A leucine on the outer face of a helix, with glutamates one turn to either side, marks the site that a nanobody is modelled to cover on an ABM domain-containing protein from Anaerolineae. Every structure and verdict on binding here is computed, and none is measured.

The target sequence: MYVSILSGQVVKDNWVRLEEAYAKAIRHPPEGLLESFLIQDSESRTLWQIVSVWRSQEAYELGHEMKVTDTCTQLFCDAGSTPVRTAHRVSRHYSRV

The starting nanobody: EVQLVESGGGQVETGGSLRLSCQASGSTFSDYQMAWFRQRPGKEREFVATISSGDDIPTYGSSVKGRFTISRDNAKSTVYLQMNSLKPEDTAVYYCYALTNLDDSWGQGTQVTVSS

Modelled complex:
Amino acid sequence: MYVSILSGQVVKDNWVRLEEAYAKAIRHPPEGLLESFLIQDSESRTLWQIVSVWRSQEAYELGHEMKVTDTCTQLFCDAGSTPVRTAHRVSRHYSRV
Amino acid sequence: EVQLVESGGGQVETGGSLRLSCQASGSTFSDYQMAWFRQRPGKEREFVATISSGDDIPTYGSSVKGRFTISRDNAKSTVYLQMNSLKPEDTAVYYCYALTNLDDSWGQGTQVTVSS
């Protein structure tokens, strides 16, 4: 399991544009993407993130090499933001189900 | 769960060619994105090539682009790696990898040795 986070500042006039672009992008998710969240910081409301959970680090790497992760970067760019990407090995997790 | 068996590894001289095969069983092969990774001596495993499911679009790592070709034959449940213009730095264990949204699987690896 591997987690990527794409973070960007998005002005209010572009929030709907970001949300609509995200909805379009996830109609055809890359192989090995298990979950994806488009989230807004509840206090710094211009801070938006896409949190993605991948089956493995290699699944994430394949998506990156095929430039599928560039689609997520482009969502922020289309909303006037230059995002920052970080990638994380999952050390511990819990799921109620 | 998909089972993967690589073959076609061996020793070859610099400038030579080899063709690796990876045969899949136990699942519907056409649903899988297929890939090759390699591990060179003393290095971490690295991406070599991948081919999508459905539309068979290939993508290559920069060190092999133009020299290696990935292809698949869904009727035979097999993915291939044609390796041309081999160099000593291509010496590695080559691994087949299969990926869907439901599972992933690795082959056992096959040794490729390129002598000068």

Numbering runs sequentially along each chain, without an antibody scheme. The target's helical leucine, Leu62, meets the binder's Ala35, Phe37, Phe47, Thr50 and Tyr97. The binder's CDR3 also reaches two target loops, one carrying Glu31 and Gly32, the other Arg55 and Ser56. Each mutant is made from the working design, the best so far, and compared with it.

The first mutant puts arginine in place of the binder's Asp31 (CDR1), glycine in place of Thr50 (CDR2) and glutamate in place of Asp104 (CDR3), and is predicted to improve binding. Arg31 makes no lasting contact, and Gly50 gives up most of the threonine's packing against the target's Leu62 and Met66. Glu104 still lies against the target's Arg55 and gains a hydrogen bond to Ser56, while Tyr97 moves its own bond from Ser56 to the backbone of Ala59. The three replacements share the credit and enter the working design.

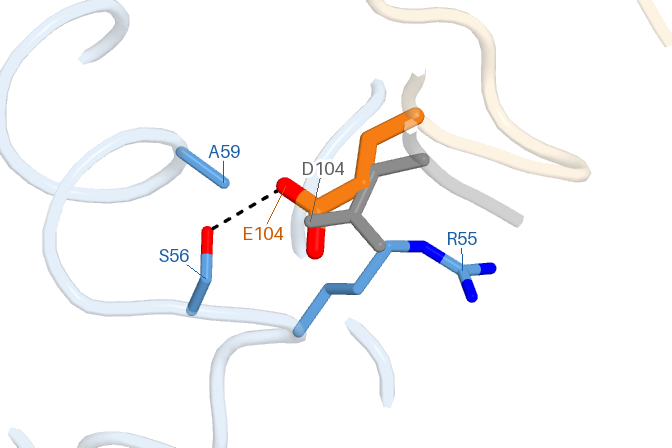
Glutamate in place of Asp104 near the target's Arg55, Ser56 and Ala59, with the old side chain gray, the new one orange and target residues blue. Throughout, dashed lines are the polar contacts of just the one model drawn; the text follows the consensus of the predictions, so the two can differ.

With leucine in place of Tyr97, phenylalanine in place of Leu99 and serine in place of Asn101, all in CDR3, predicted binding is greatly reduced. No reliable complex emerges. Tyr97 and Leu99 ordinarily cover the target's Ala59 and Leu62 together, so reshaping both may spoil the fit.

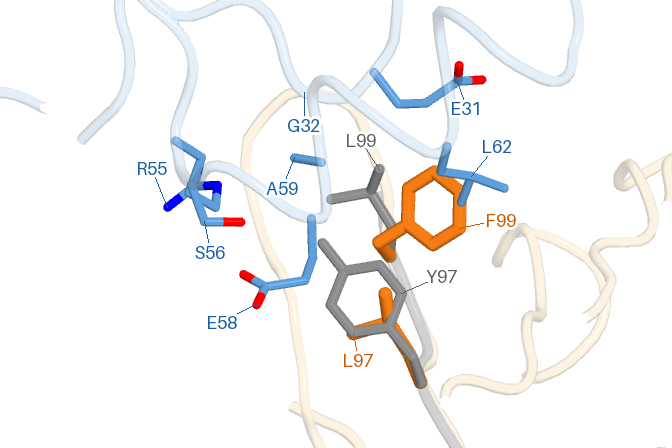
Leucine at 97 and phenylalanine at 99, overlaid on the working design's pose near the target's Glu31, Glu58, Ala59 and Leu62.

Aspartate in place of Ser52 (CDR2), lysine in place of Leu99 and methionine in place of Leu102 (CDR3) bring a large predicted loss. The binder cannot be placed with confidence. Leu99 fits against the target's Glu31, Gly32, Ala59 and Leu62, a largely nonpolar spot where a charge may be costly to bury.

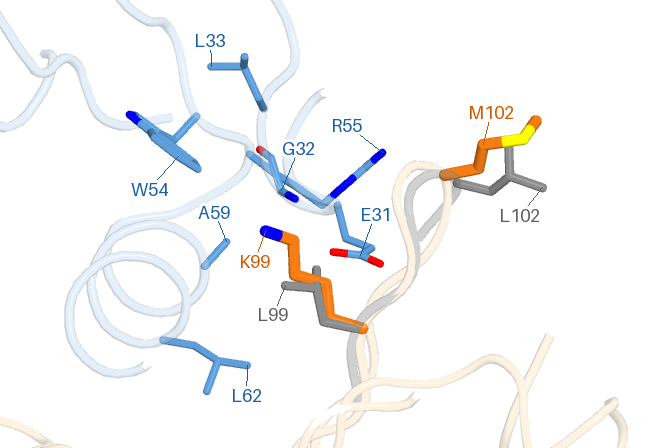
Lysine at 99 and methionine at 102, superimposed on the working design's pose beside the target's Glu31, Gly32, Arg55 and Leu62.

A mutant with alanine in place of Gly50, phenylalanine in place of Leu99 and leucine in place of Asp103 (CDR3) scores far below the working design. Its position on the target is uncertain. Gly50 and Asp103 only graze the target, so suspicion falls on the bulky ring at 99, though it is not tested alone.

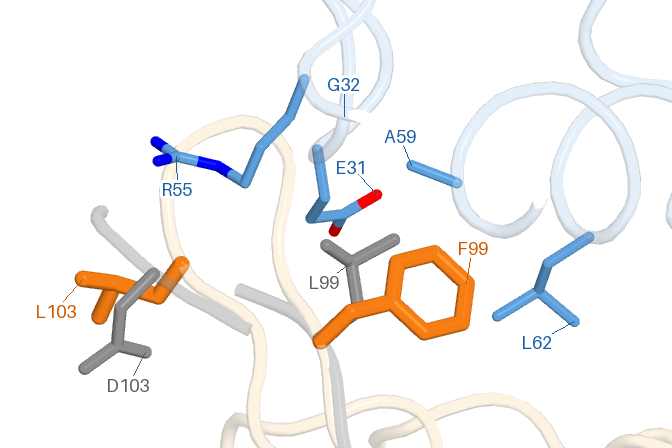
Phenylalanine at 99 and leucine at 103, set on the working design's pose near the target's Gly32, Arg55, Ala59 and Leu62.

Valine in place of Ile51 (CDR2), glutamate in place of Tyr97 and serine in place of Thr100 (CDR3) are predicted to be very damaging. No dependable arrangement is found. The replacements at 51 and 100 are conservative and peripheral, whereas Glu97 would remove a ring and set a negative charge beside the target's Glu58.

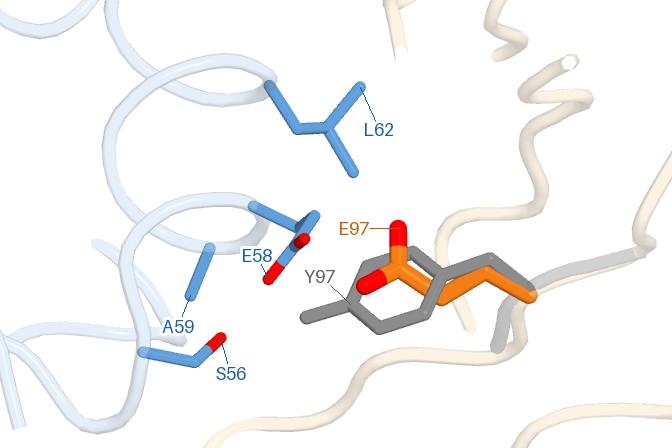
Glutamate in place of Tyr97, overlaid on the working design's pose beside the target's Ser56, Glu58, Ala59 and Leu62.

Combining leucine in place of Ile51, glycine in place of Tyr97 and lysine in place of Asn101 is predicted to impair binding severely. The docking is again unresolved. Asn101 holds the target's Arg55 through a backbone hydrogen bond, which lysine could in principle keep, but glycine offers nothing to fill the tyrosine's space.

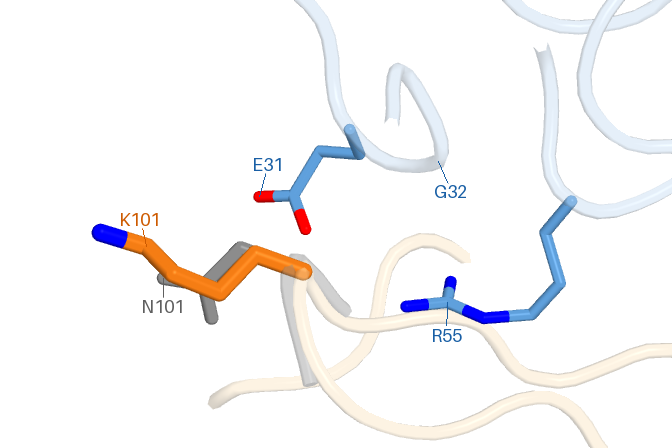
Lysine in place of Asn101, with the target's Glu31, Gly32 and Arg55.

Predicted binding is sharply reduced by lysine in place of Tyr97, histidine in place of Asn101 and valine in place of Leu102. Lys97 forms a salt bridge with the target's Glu58 and still touches Leu62, but lacks the bond to Ala59. His101 loses the backbone bond to Arg55, which Val102 retains at its own position. The new charge pair apparently cannot repay these losses.

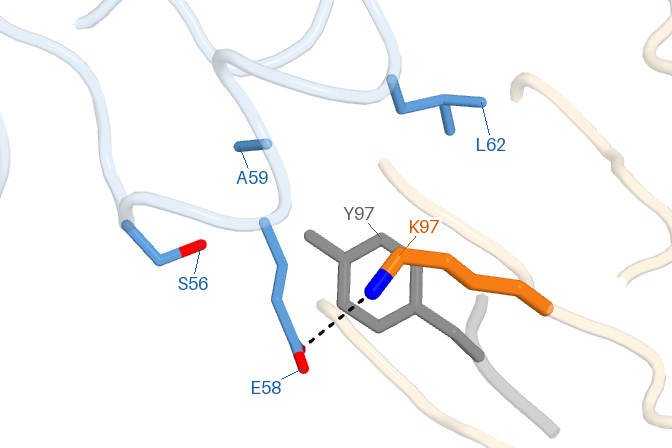
Lysine in place of Tyr97 among the target's Ser56, Glu58, Ala59 and Leu62.

Aspartate in place of Glu104, a lone reversal, is predicted to impair binding. The shorter side chain stays against the target's Arg55 but loses the hydrogen bond to Ser56, and Tyr97 loses its hold on Glu58 and Ala59. Since the charge is the same, glutamate's extra reach seems to be what matters.

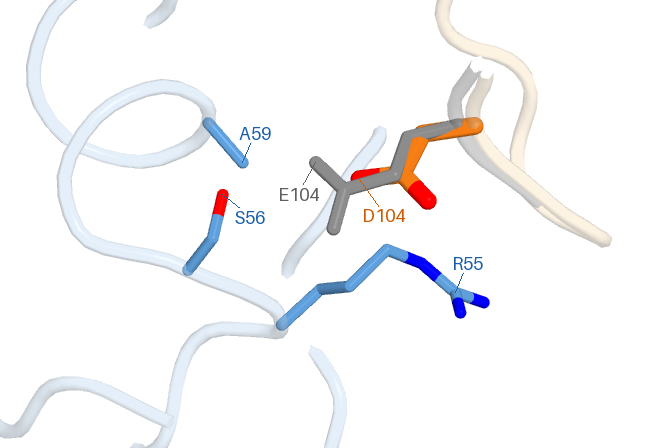
Aspartate in place of Glu104 near the target's Arg55, Ser56 and Ala59.

Phenylalanine in place of Tyr97, serine in place of Asn101 and isoleucine in place of Leu102 give a predicted loss. Phe97 keeps the packing against the target's Glu58 and Leu62 but has no hydroxyl for Ala59. The backbone bond at 101 shifts from Arg55 to Glu31, and that at 102 persists. The drop is milder than with the other replacements at 97, suggesting that the ring does much of the work.

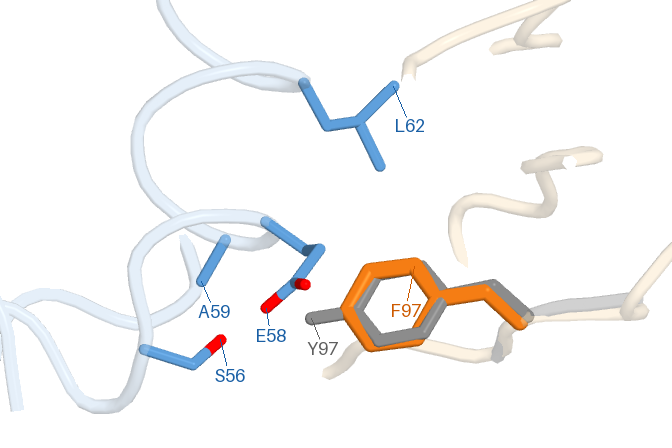
Phenylalanine in place of Tyr97, with the target's Ser56, Glu58, Ala59 and Leu62.

The mutant carrying leucine in place of Ser52, serine in place of Asn101 and asparagine in place of Glu104 scores far below the working design. It yields no trustworthy complex. Asn104 is both shorter and uncharged, which may weaken the hold on the target's Arg55 and Ser56, although the other replacements could contribute.

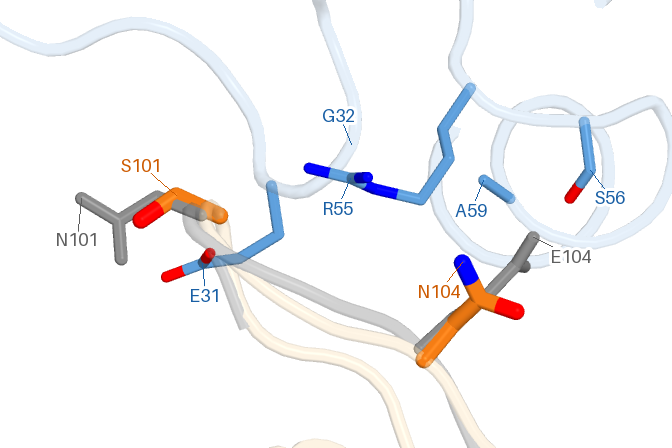
Serine at 101 and asparagine at 104 near the target's Glu31, Gly32, Arg55 and Ser56.

Tyrosine in place of Asp103 leaves predicted binding essentially unchanged. The aspartate only brushes the target's Arg55, and the tyrosine finds no regular partner, so this side chain probably matters little. Asn101 gains a backbone bond to the target's Glu31, to no evident benefit, and Asp103 stays.

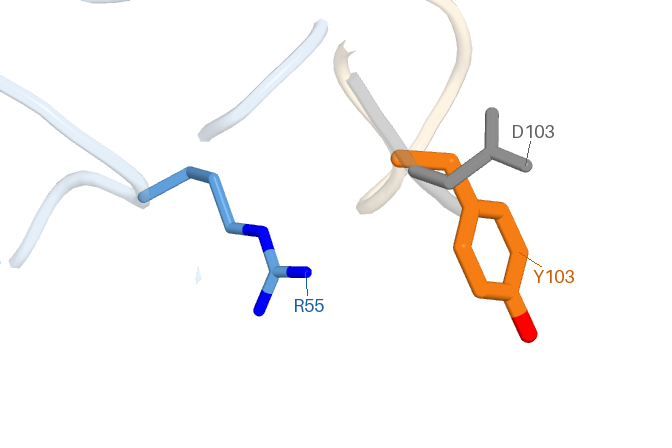
Tyrosine in place of Asp103 beside the target's Arg55.

A heavy predicted loss follows phenylalanine in place of Ala35 (CDR1), tyrosine in place of Gly50 and serine in place of Asn101. No convincing binding mode remains. The small residues at 35 and 50 face the target's Leu62, and two rings would plausibly crowd it out.

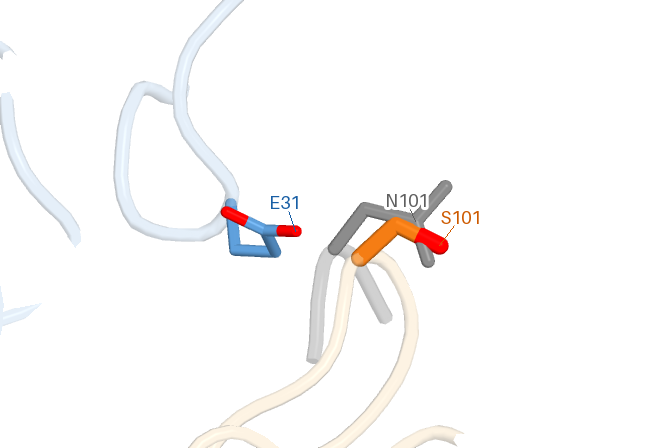
Serine in place of Asn101, superimposed on the working design's pose near the target's Glu31.

Isoleucine in place of Thr100 is predicted to be advantageous. Both side chains merely skim the target's Glu31, so the effect looks indirect, perhaps through the shape of CDR3. Asn101 gains backbone hydrogen bonds to the target's Glu31 and Gly32, and the binder's Gln33 reaches Met66, although Leu99 slips off Leu62. Ile100 joins the working design.

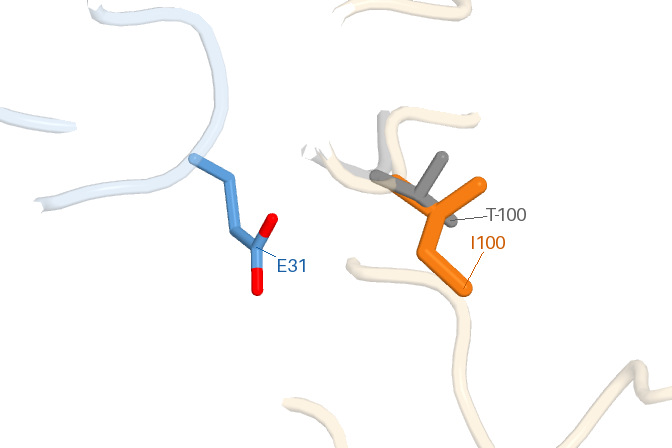
Isoleucine in place of Thr100 next to the target's Glu31.

Predicted binding is improved with arginine in place of Ile100, glycine in place of Asn101 and serine in place of Leu102. Arg100 hardly meets the target's Glu31, and Ser102 gives up the leucine's packing against Gly32 and Leu34. The backbone bonds from 101 to Glu31 and Gly32 and from 102 to Arg55 survive, as they need no particular side chain. The contacts do not explain the gain, and all three replacements are carried forward.

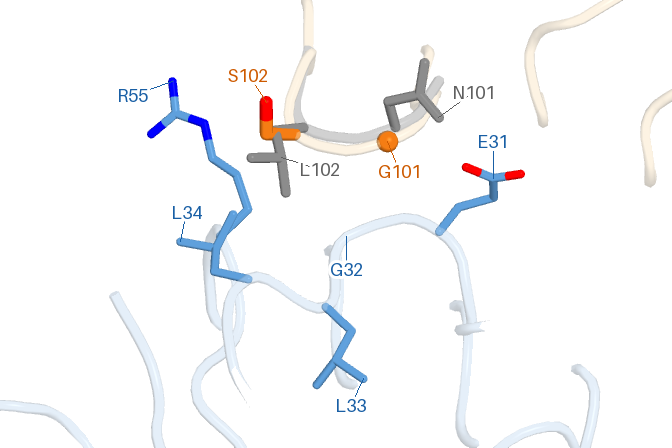
Glycine at 101 and serine at 102 beside the target's Glu31, Gly32, Leu34 and Arg55.

Asparagine in place of Leu99 is predicted to be highly damaging. The binder loses any well-defined position. A polar amide of similar size seems unable to replace leucine against the target's Glu31, Gly32, Ala59 and Leu62. Taken with the phenylalanine and lysine mutants, this suggests a need for both nonpolar character and the right shape.

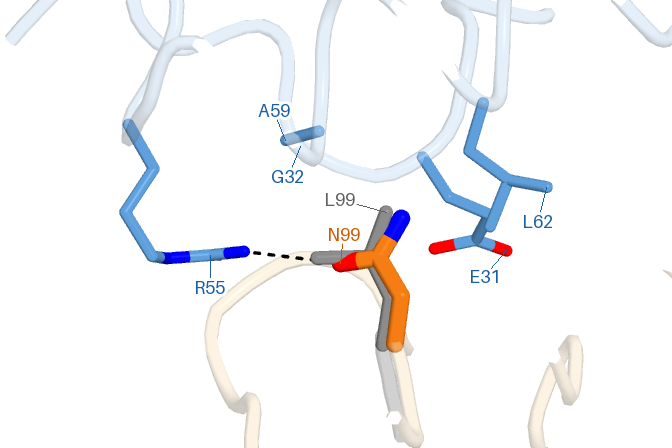
Asparagine in place of Leu99 among the target's Glu31, Gly32, Ala59 and Leu62.

Isoleucine in place of Thr28 (CDR1), with glycine in place of both Ser52 and the binder's Asp56 (CDR2), is predicted to be tolerated, scoring about level with the working design. Binder positions 28 and 56 stay clear of the target, and 52 only grazes Met66 before and after. None of these replacements is kept.

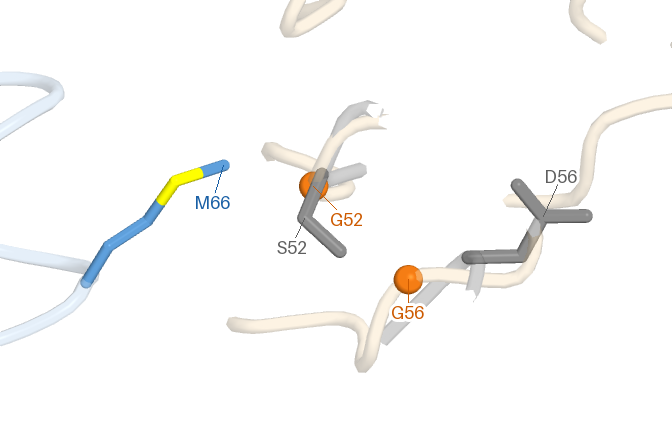
Glycines at binder positions 52 and 56, with the target's Met66.

The best design overall thus carries Arg31, Gly50, Arg100, Gly101, Ser102 and Glu104. It scores far above the starting nanobody, though its modelled interface is only moderately certain.

Its sequence: EVQLVESGGGQVETGGSLRLSCQASGSTFSRYQMAWFRQRPGKEREFVAGISSGDDIPTYGSSVKGRFTISRDNAKSTVYLQMNSLKPEDTAVYYCYALRGSDESWGQGTQVTVSS

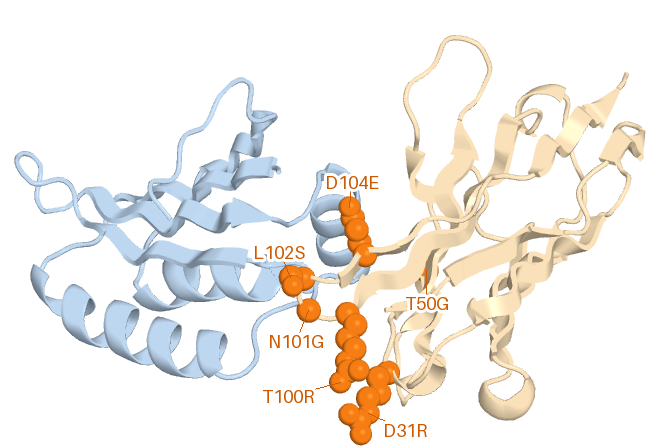
The whole final complex, with the target pale blue, the binder pale orange and side chains that differ from the start as orange spheres.

The predictions favor a binder with tyrosine at 97, its ring against the target's Glu58 and Leu62 and its hydroxyl at the Ala59 backbone. They favor leucine at 99, between the target's Gly32 loop and the helix, and glutamate at 104, long enough to reach Ser56 while lying along Arg55. Binder positions 101 and 102 contribute backbone hydrogen bonds, for which glycine and serine suffice. Around this core, the framework's Phe37, Phe47 and Trp106 rest on the helix, and its Glu44 pairs with the target's Arg89, though none of these is varied. The choices to avoid are losing the ring at 97, a polar or aromatic residue at 99, a shorter side chain at 104 and, less certainly, bulk at 35 and 50, where the target's Leu62 appears to need room.